User: Which surface of profilin-1 from Osmerus does this minibinder cover?
Target sequence: MSGWDGWLSNLMGDENNGLQEGAIVGHTPGQESVWVASPVGTLGKITVAEIKMLVGKDRSPLFSGALTVGGVKCTTLRDALLSEDVKTLDLKTKVYDGQPDTFGISIAKTPMALIICKGQKDTHGGVLNKRVSELAEKLQKAGY
Starting binder sequence: QRERRRRAELIRILRRAIEENRDDLSPEEIEALELIIADSDDMSSEEFLDELEFYSGGDSPISAILREVIREYRAAQ

This is the structural model for those sequences.
């Protein structure tokens, strides 16, 4: 069991917290990769191109309709990822054939990592944002 | 009754803000604002206002519009 499994467990918490999956990915240039992700779901499929779009200084692609996370198209609801204070991004998945529900995705940024969680149906964005923000603070204090 | 009127007032202000800014918003930004309106159906007016305040904290045209909507709503209270 890698040390990243422990961080993922901390993010995900107990079964009844309103989350369906989580991930921690590296975002530094040339080293973009998924460090750990829930074994079921889509966040483990996050690509280098998706990571580059999420952290890019030009924010306009996030509002173009081209944003995917783990291959799933998303709508950007709130972008403060590159803010010095807030460092979070809040999305909602789009519907597609076979999945009529939408799910929140919140992302927090540290110097080396993105902390990502996807909510169950009806979990409000503020809950997700708080989860990733709190873990990001701990991870940054640990040197990441 | 009062909660429904408050929520309807927030939605009215938000829809007008979308129309006033339509030429400056991408289709995706408009879609995001419409999604926020649609999600309000299962919220109280206080929950909806809290959600708008949450989304208003970003650095995008969406957030700027939401700050304007909240300001206008509160001024009318």
């Amino acid at each position: 069991m890698s040390g990243w499994d422990g961080w993922l467990s901390n993010l995900m918490g107990d079964e009844n917290n309103g989350l369906q999956e989580g991930a921690i990915v590296g975002h530094t240039p040339g080293q973009e990769s998924v460090w750990v992700a829930s074994p079921v779901g889509t966040l483990g499929k996050i690509t280098v191109a998706e990571i580059k779009m999420l952290v890019g200084k030009d924010r306009s692609p996030l509002f173009s309709g081209a944003l995917t996370v783990g291959g799933v198209k998303c709508t950007t609801l709130r972008d403060a990822l590159l803010s010095e204070d807030v460092k979070t991004l809040d999305l909602k998945t789009k519907v597609y054939d076979g999945q009529p529900d939408t799910f929140g995705i919140s992302i927090a940024k540290t110097p080396m990592a993105l902390i990502i969680c996807k909510g169950q149906k009806d979990t409000h964005g503020g809950v997700l944002n708080k989860r990733v923000s709190e873990l990001a603070e701990k991870l940054q204090k640990a040197g990441y | 009754q009062r909660e429904r009127r408050r929520r309807a007032e927030l939605i009215r202000i938000l829809r007008r803000a979308i129309e006033e800014n339509r030429d400056d918003l991408s289709p995706e930004e408009i879609e995001a604002l419409e999604l926020i309106i649609a999600d309000s159906d299962d919220m109280s007016s206080e929950e909806f206002l809290d959600e708008l305040e949450f989304y208003s904290g970003g650095d995008s045209p969406i957030s700027a519009i939401l700050r304007e909507v909240i300001r206008e709503y509160r001024a009318a209270q």

Advisor: It covers strands carrying the target's Leu77, Arg78, Asp90 and Lys92, flanked by Phe63 on one side and a helix beginning around Gly125 on the other. All structures and outcomes here are computed by a structural model, and none is verified by measurement.

User: Could the binder mutation Glu28Asn weaken the interaction with the target?

Advisor: Yes, it likely weakens it. Glu28, in the binder's second helix, lies against the target's Phe63, Ser64 and Gly65. Asparagine hydrogen-bonds to the backbone of Phe63 and Ser64 but loses Gly65. The new bonds may not make up for a shorter, uncharged side chain. Glu28 stays.

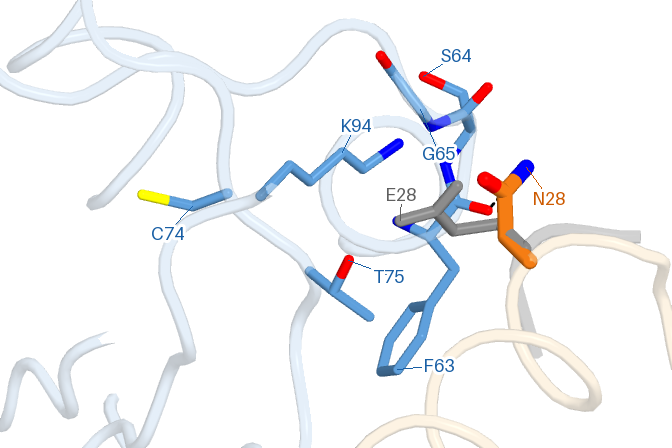
Glu28Asn near the target's Phe63, Ser64 and Gly65, with the old side chain gray, the new one orange and target residues blue. These views use one predicted model apiece and draw its polar contacts as dashes; only those that persist from model to model count as bonds in the text.

User: Is binding impaired by Ser26Asn?

Advisor: Not at all; it's predicted to be enhanced. Ser26, in a binder loop, only grazes the target's Phe63. The longer asparagine forms a hydrogen bond to that residue's backbone, which probably anchors the loop. This mutant becomes the working design.

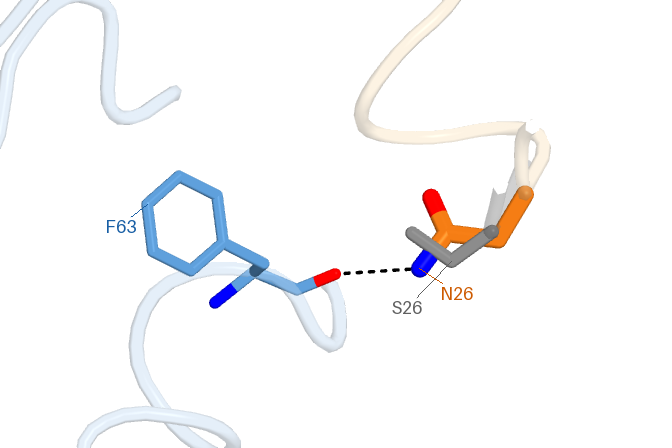
Ser26Asn beside the target's Phe63.

User: Is Met43Tyr harmful or helpful to the complex?

Advisor: Neither; the prediction is roughly neutral. Methionine and tyrosine at this binder loop position both rest against the target's His124, so the ring seems to add little. Met43 stays.

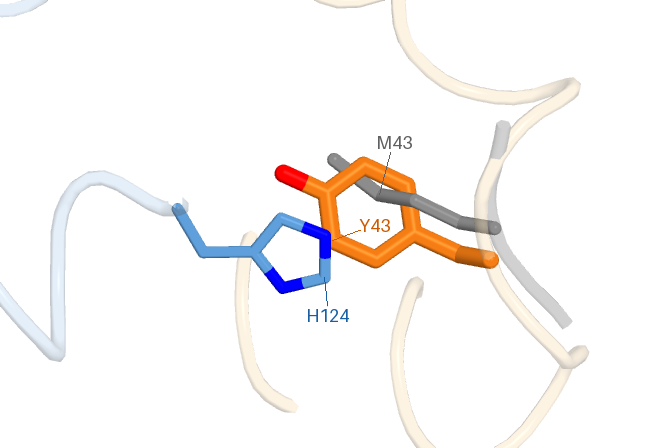
Met43Tyr beside the target's His124.

User: Can you tell me whether Phe54Tyr makes this a weaker binder?

Advisor: Yes, a weaker one in the model. Phe54, in the binder's third helix, makes a backbone hydrogen bond to the target's Arg78 and nestles among Arg78, Asp90, Gly125, Gly126 and Asn129. Tyrosine keeps the bond but lies against only Gly126 and Asn129. Its hydroxyl may be too bulky or too polar for this spot, and it is not kept.

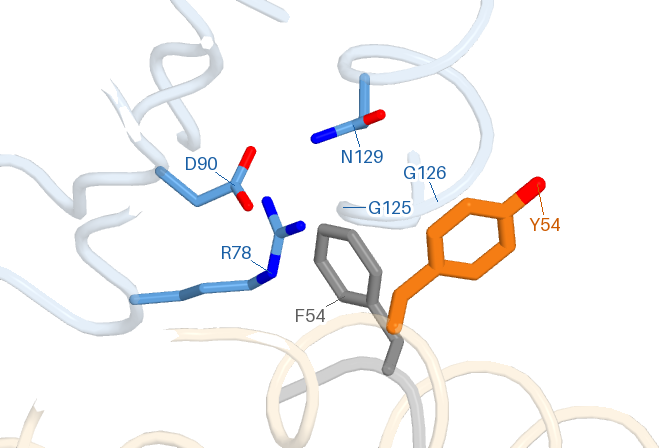
Phe54Tyr among the target's Arg78, Asp90, Gly125, Gly126 and Asn129.

User: Could Tyr55Val loosen the interaction?

Advisor: Yes, it likely weakens it greatly. The binder's Tyr55 spans the target's Leu77 and Arg78, while valine reaches only Leu77. Elsewhere, the binder's Leu35 loses Thr75, Glu51 loses its hydrogen bond to Gly125, and Ile62 loses Phe63. Such scattered losses suggest that the large ring helps seat the whole binder. Tyr55 stays.

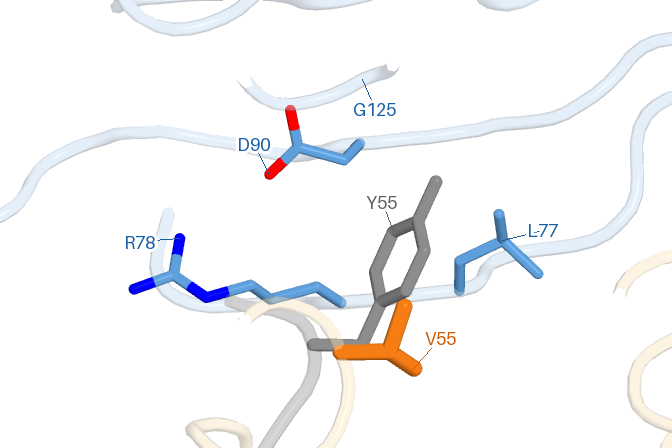
Tyr55Val near the target's Leu77 and Arg78.

User: Does Phe54Leu impair binding?

Advisor: No, the model has it enhanced. Leucine keeps the backbone bond to the target's Arg78 and the contacts with Arg78 and Asn129, giving up Asp90, Gly125 and Gly126. The binder's Tyr55 now reaches Asp90, so a smaller nonpolar side chain may let its neighbor settle in. Leu54 joins Asn26 in the working design.

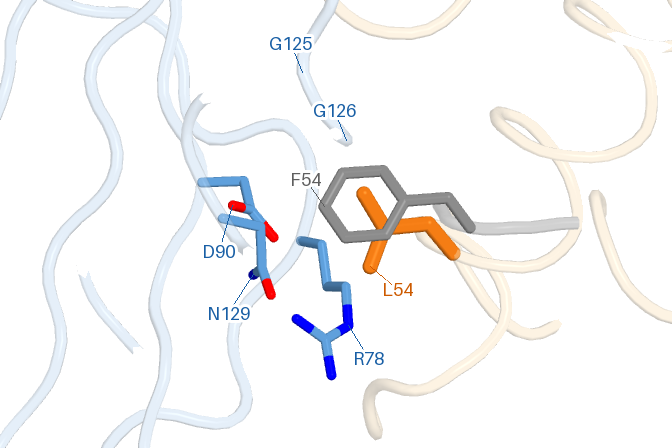
Phe54Leu among the target's Arg78, Asp90, Gly125, Gly126 and Asn129.

User: Does Glu51Tyr harm or help the complex?

Advisor: It is predicted to harm it. Glu51, in the binder's third helix, hydrogen-bonds to the backbone of the target's Gly125, near the start of a helix, where a negative charge is often welcome. Tyrosine loses that bond and merely brushes Lys92 and Gly125. The binder's Glu47 also leaves His124, and Leu54 stops leaning on Arg78. Glu51 stays.

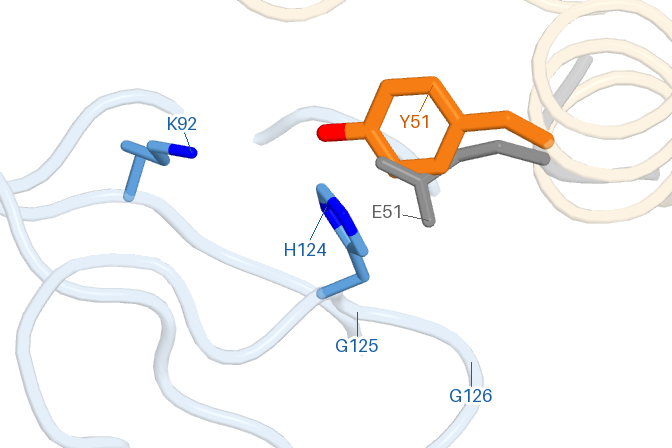
Glu51Tyr near the target's Lys92, Gly125 and Gly126.

User: Does Ser60Asp make it a weaker binder?

Advisor: Yes, weaker by prediction. Ser60, in a binder loop, touches the target's Phe63. Aspartate keeps that contact and adds a hydrogen bond to the backbone of Asp79, but the binder's Glu47 loses His124 and Leu54 no longer rests on Arg78. The new bond may come at the cost of fit elsewhere, so Ser60 stays.

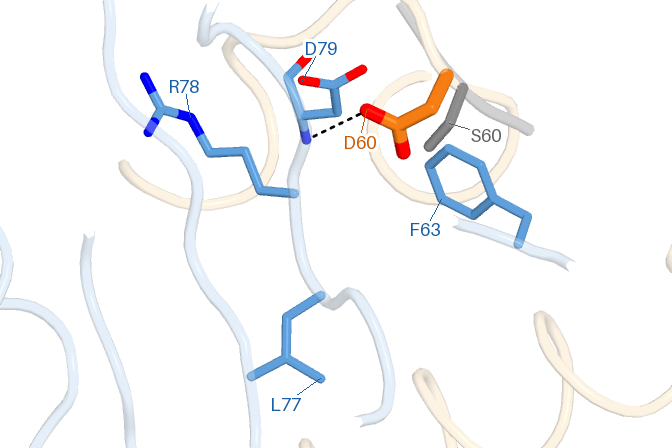
Ser60Asp near the target's Phe63, Arg78 and Asp79.

User: Could Ser60Ala weaken the interaction?

Advisor: Yes, it likely weakens it a great deal. Alanine still touches the target's Phe63, while the binder's Ile62 shifts from Phe63 to Leu77. These contacts hardly explain so large a drop, though serine's hydroxyl may help shape the loop. The mutation is dropped.

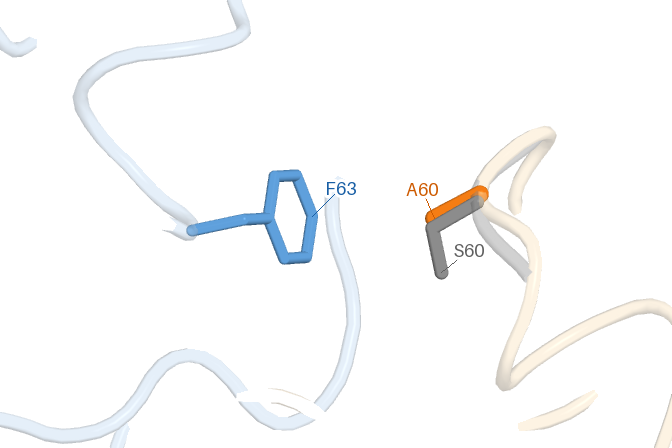
Ser60Ala beside the target's Phe63.

User: Is binding impaired by Ser60Tyr?

Advisor: Yes, severely impaired in the model. Tyrosine touches the target's Leu77 as well as Phe63, but the binder's Ile62 loses Phe63 and Glu47 loses His124. Together with aspartate and alanine, this suggests that the position suits something small, polar and uncharged. Serine remains.

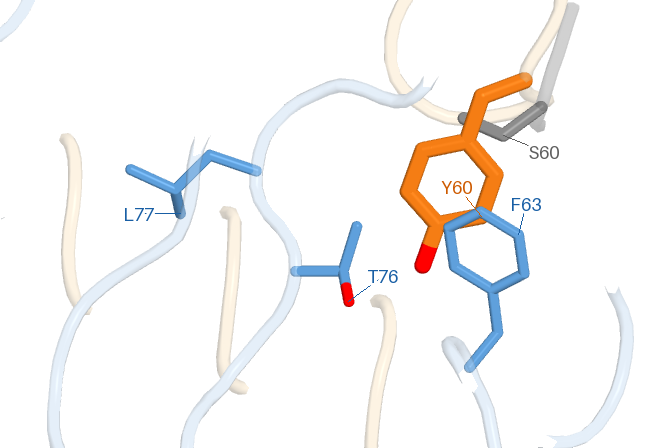
Ser60Tyr near the target's Phe63 and Leu77.

User: Is Leu54Gln harmful or helpful?

Advisor: Very harmful, the model predicts. Glutamine keeps the backbone bond to the target's Arg78 and the contact with Asn129, and adds hydrogen bonds to Asp90 and the Gly126 backbone. The binder's Ile36 also gains Leu77. Yet leucine's snug contact with Arg78 is gone, and burying an amide means stripping away its water. With tyrosine also trailing phenylalanine, the site seems to prefer nonpolar side chains. Leu54 stays.

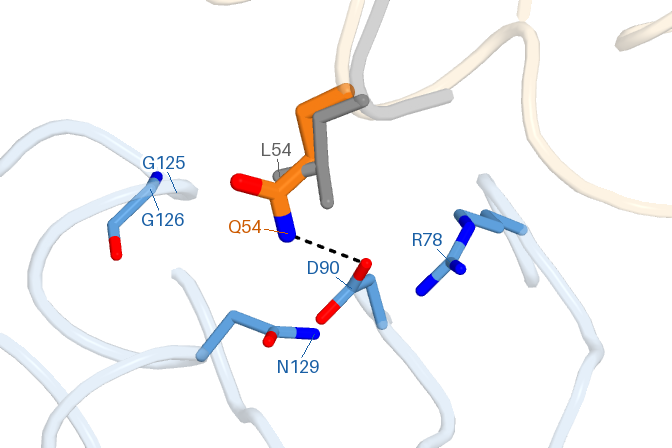
Leu54Gln among the target's Arg78, Asp90, Gly126 and Asn129.

User: With Leu54 in place, does Tyr55Val make a weaker binder?

Advisor: Yes, a far weaker one is predicted. Tyrosine here covers the target's Leu77, Arg78 and Asp90, whereas valine scarcely reaches the first two. The binder's Leu54 picks up Gly125, but Ile62 again loses Phe63. Valine appears too short with either neighbor, so Tyr55 remains.

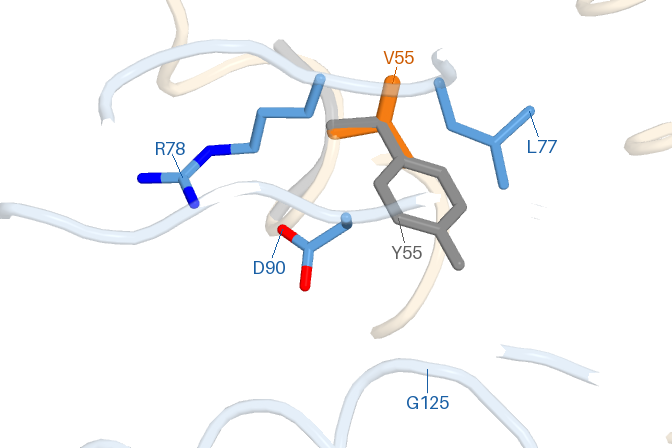
Tyr55Val near the target's Leu77, Arg78 and Asp90.

User: Could Leu35Phe together with Ser60Asp weaken the interaction?

Advisor: Yes, the pair likely weakens it. Leu35, in the binder's second helix, lies against the target's Thr75 and Lys92, and phenylalanine adds Thr102. Asp60 again bonds to the Asp79 backbone. The binder's Ile62 gains Leu77, while Leu54 no longer leans on Arg78. Ser60Asp is unfavorable alone, so Phe35's own effect is unclear. Neither is kept.

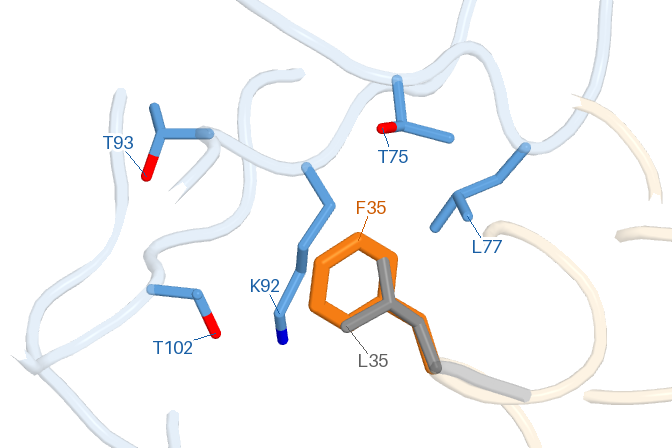
Leu35Phe near the target's Thr75, Lys92 and Thr102.

User: Is binding impaired by Glu29Met with Gly57Ser?

Advisor: Not at all; it's expected to be enhanced. Glu29, in the binder's second helix, only skims the target's Phe63, while methionine settles against it, a good match for an aromatic ring. Gly57, in the third helix, has little contact with the target's Arg78 and Ala80, while serine hydrogen-bonds to Arg78. Either or both could account for the gain, and both enter the working design.

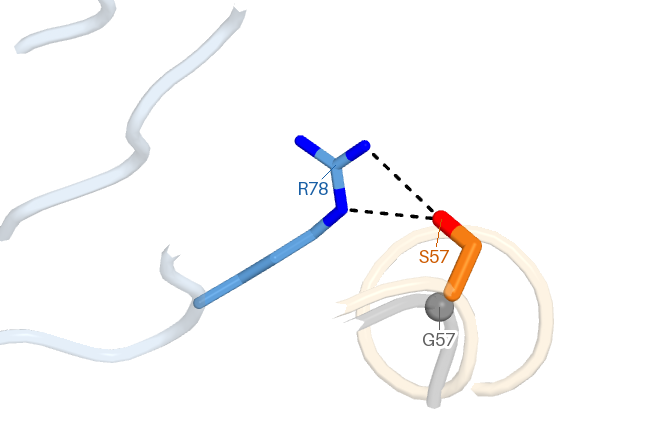
Gly57Ser beside the target's Arg78.

User: On this working design, is Glu28Asn harmful or helpful?

Advisor: Neither; it's predicted to be roughly neutral. Glu28 now touches the target's Phe63 and Gly65 and forms a salt bridge with Lys94. Asparagine keeps Phe63 and trades the rest for hydrogen bonds to the backbone of Phe63 and Ser64. The contacts don't show why the swap costs less than before. Glu28 stays.

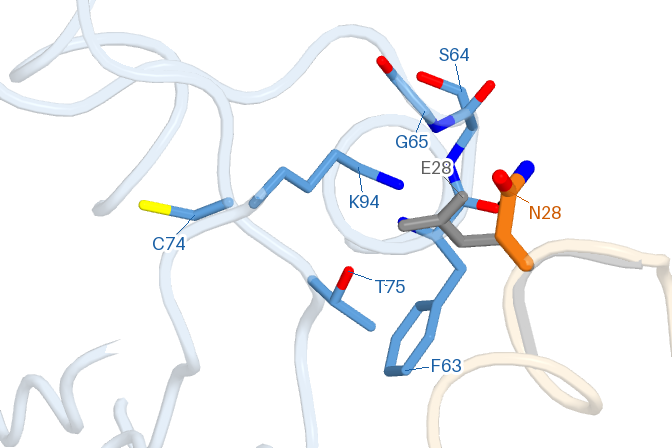
Glu28Asn near the target's Phe63, Ser64, Gly65 and Lys94.

User: And does Ser60Asp make this version a weaker binder?

Advisor: Yes, weaker in the model. Aspartate keeps the target's Phe63, adds Arg78 and bonds to the Asp79 backbone. But the binder's Leu54 stops resting on Arg78, as in every Asp60 mutant, which may outweigh the additions. Ser60 stays.

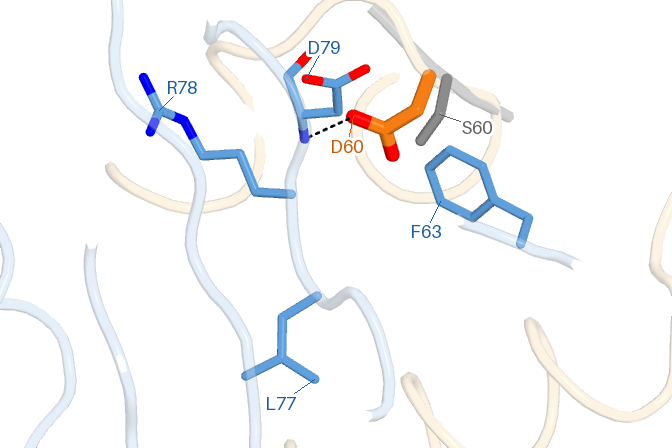
Ser60Asp near the target's Phe63, Arg78 and Asp79.

User: Which design is best overall?

Advisor: The one carrying Ser26Asn, Glu29Met, Phe54Leu and Gly57Ser. It is predicted to bind far better than the start, and its modelled interface is confident.
Final sequence: QRERRRRAELIRILRRAIEENRDDLNPEMIEALELIIADSDDMSSEEFLDELELYSSGDSPISAILREVIREYRAAQ

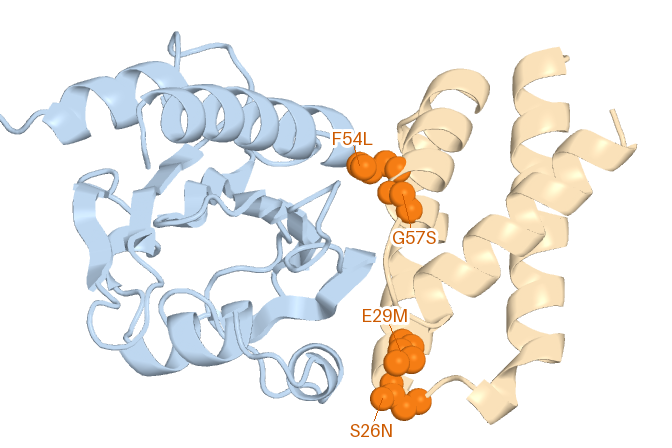
The final complex, with the target pale blue, the binder pale orange and the side chains that differ from the start as orange spheres.

User: What does this target want from a binder?

Advisor: Over the target's Leu77, Arg78 and Asp90, the predictions favor a large side chain like the binder's Tyr55, next to a medium, nonpolar Leu54. Around the target's Phe63, they favor Asn26 bonding to the backbone and a small, polar Ser60, with Ile62 nearby. Met29 against Phe63 and Ser57 bonding to Arg78 are favored as a pair.

The binder's Glu51 suits the backbone at the target's Gly125 and Gly126. The final model also pairs the binder's Glu28 and Glu31 with Lys94, pairs Asp39 with Lys92, and joins the backbones of its Asp59 and the target's Asp79.

The predictions disfavor valine at binder position 55, tyrosine or glutamine at 54, tyrosine at 51, and aspartate, alanine or tyrosine at 60. They also caution against adding hydrogen bonds at the expense of the close fit around the target's Arg78.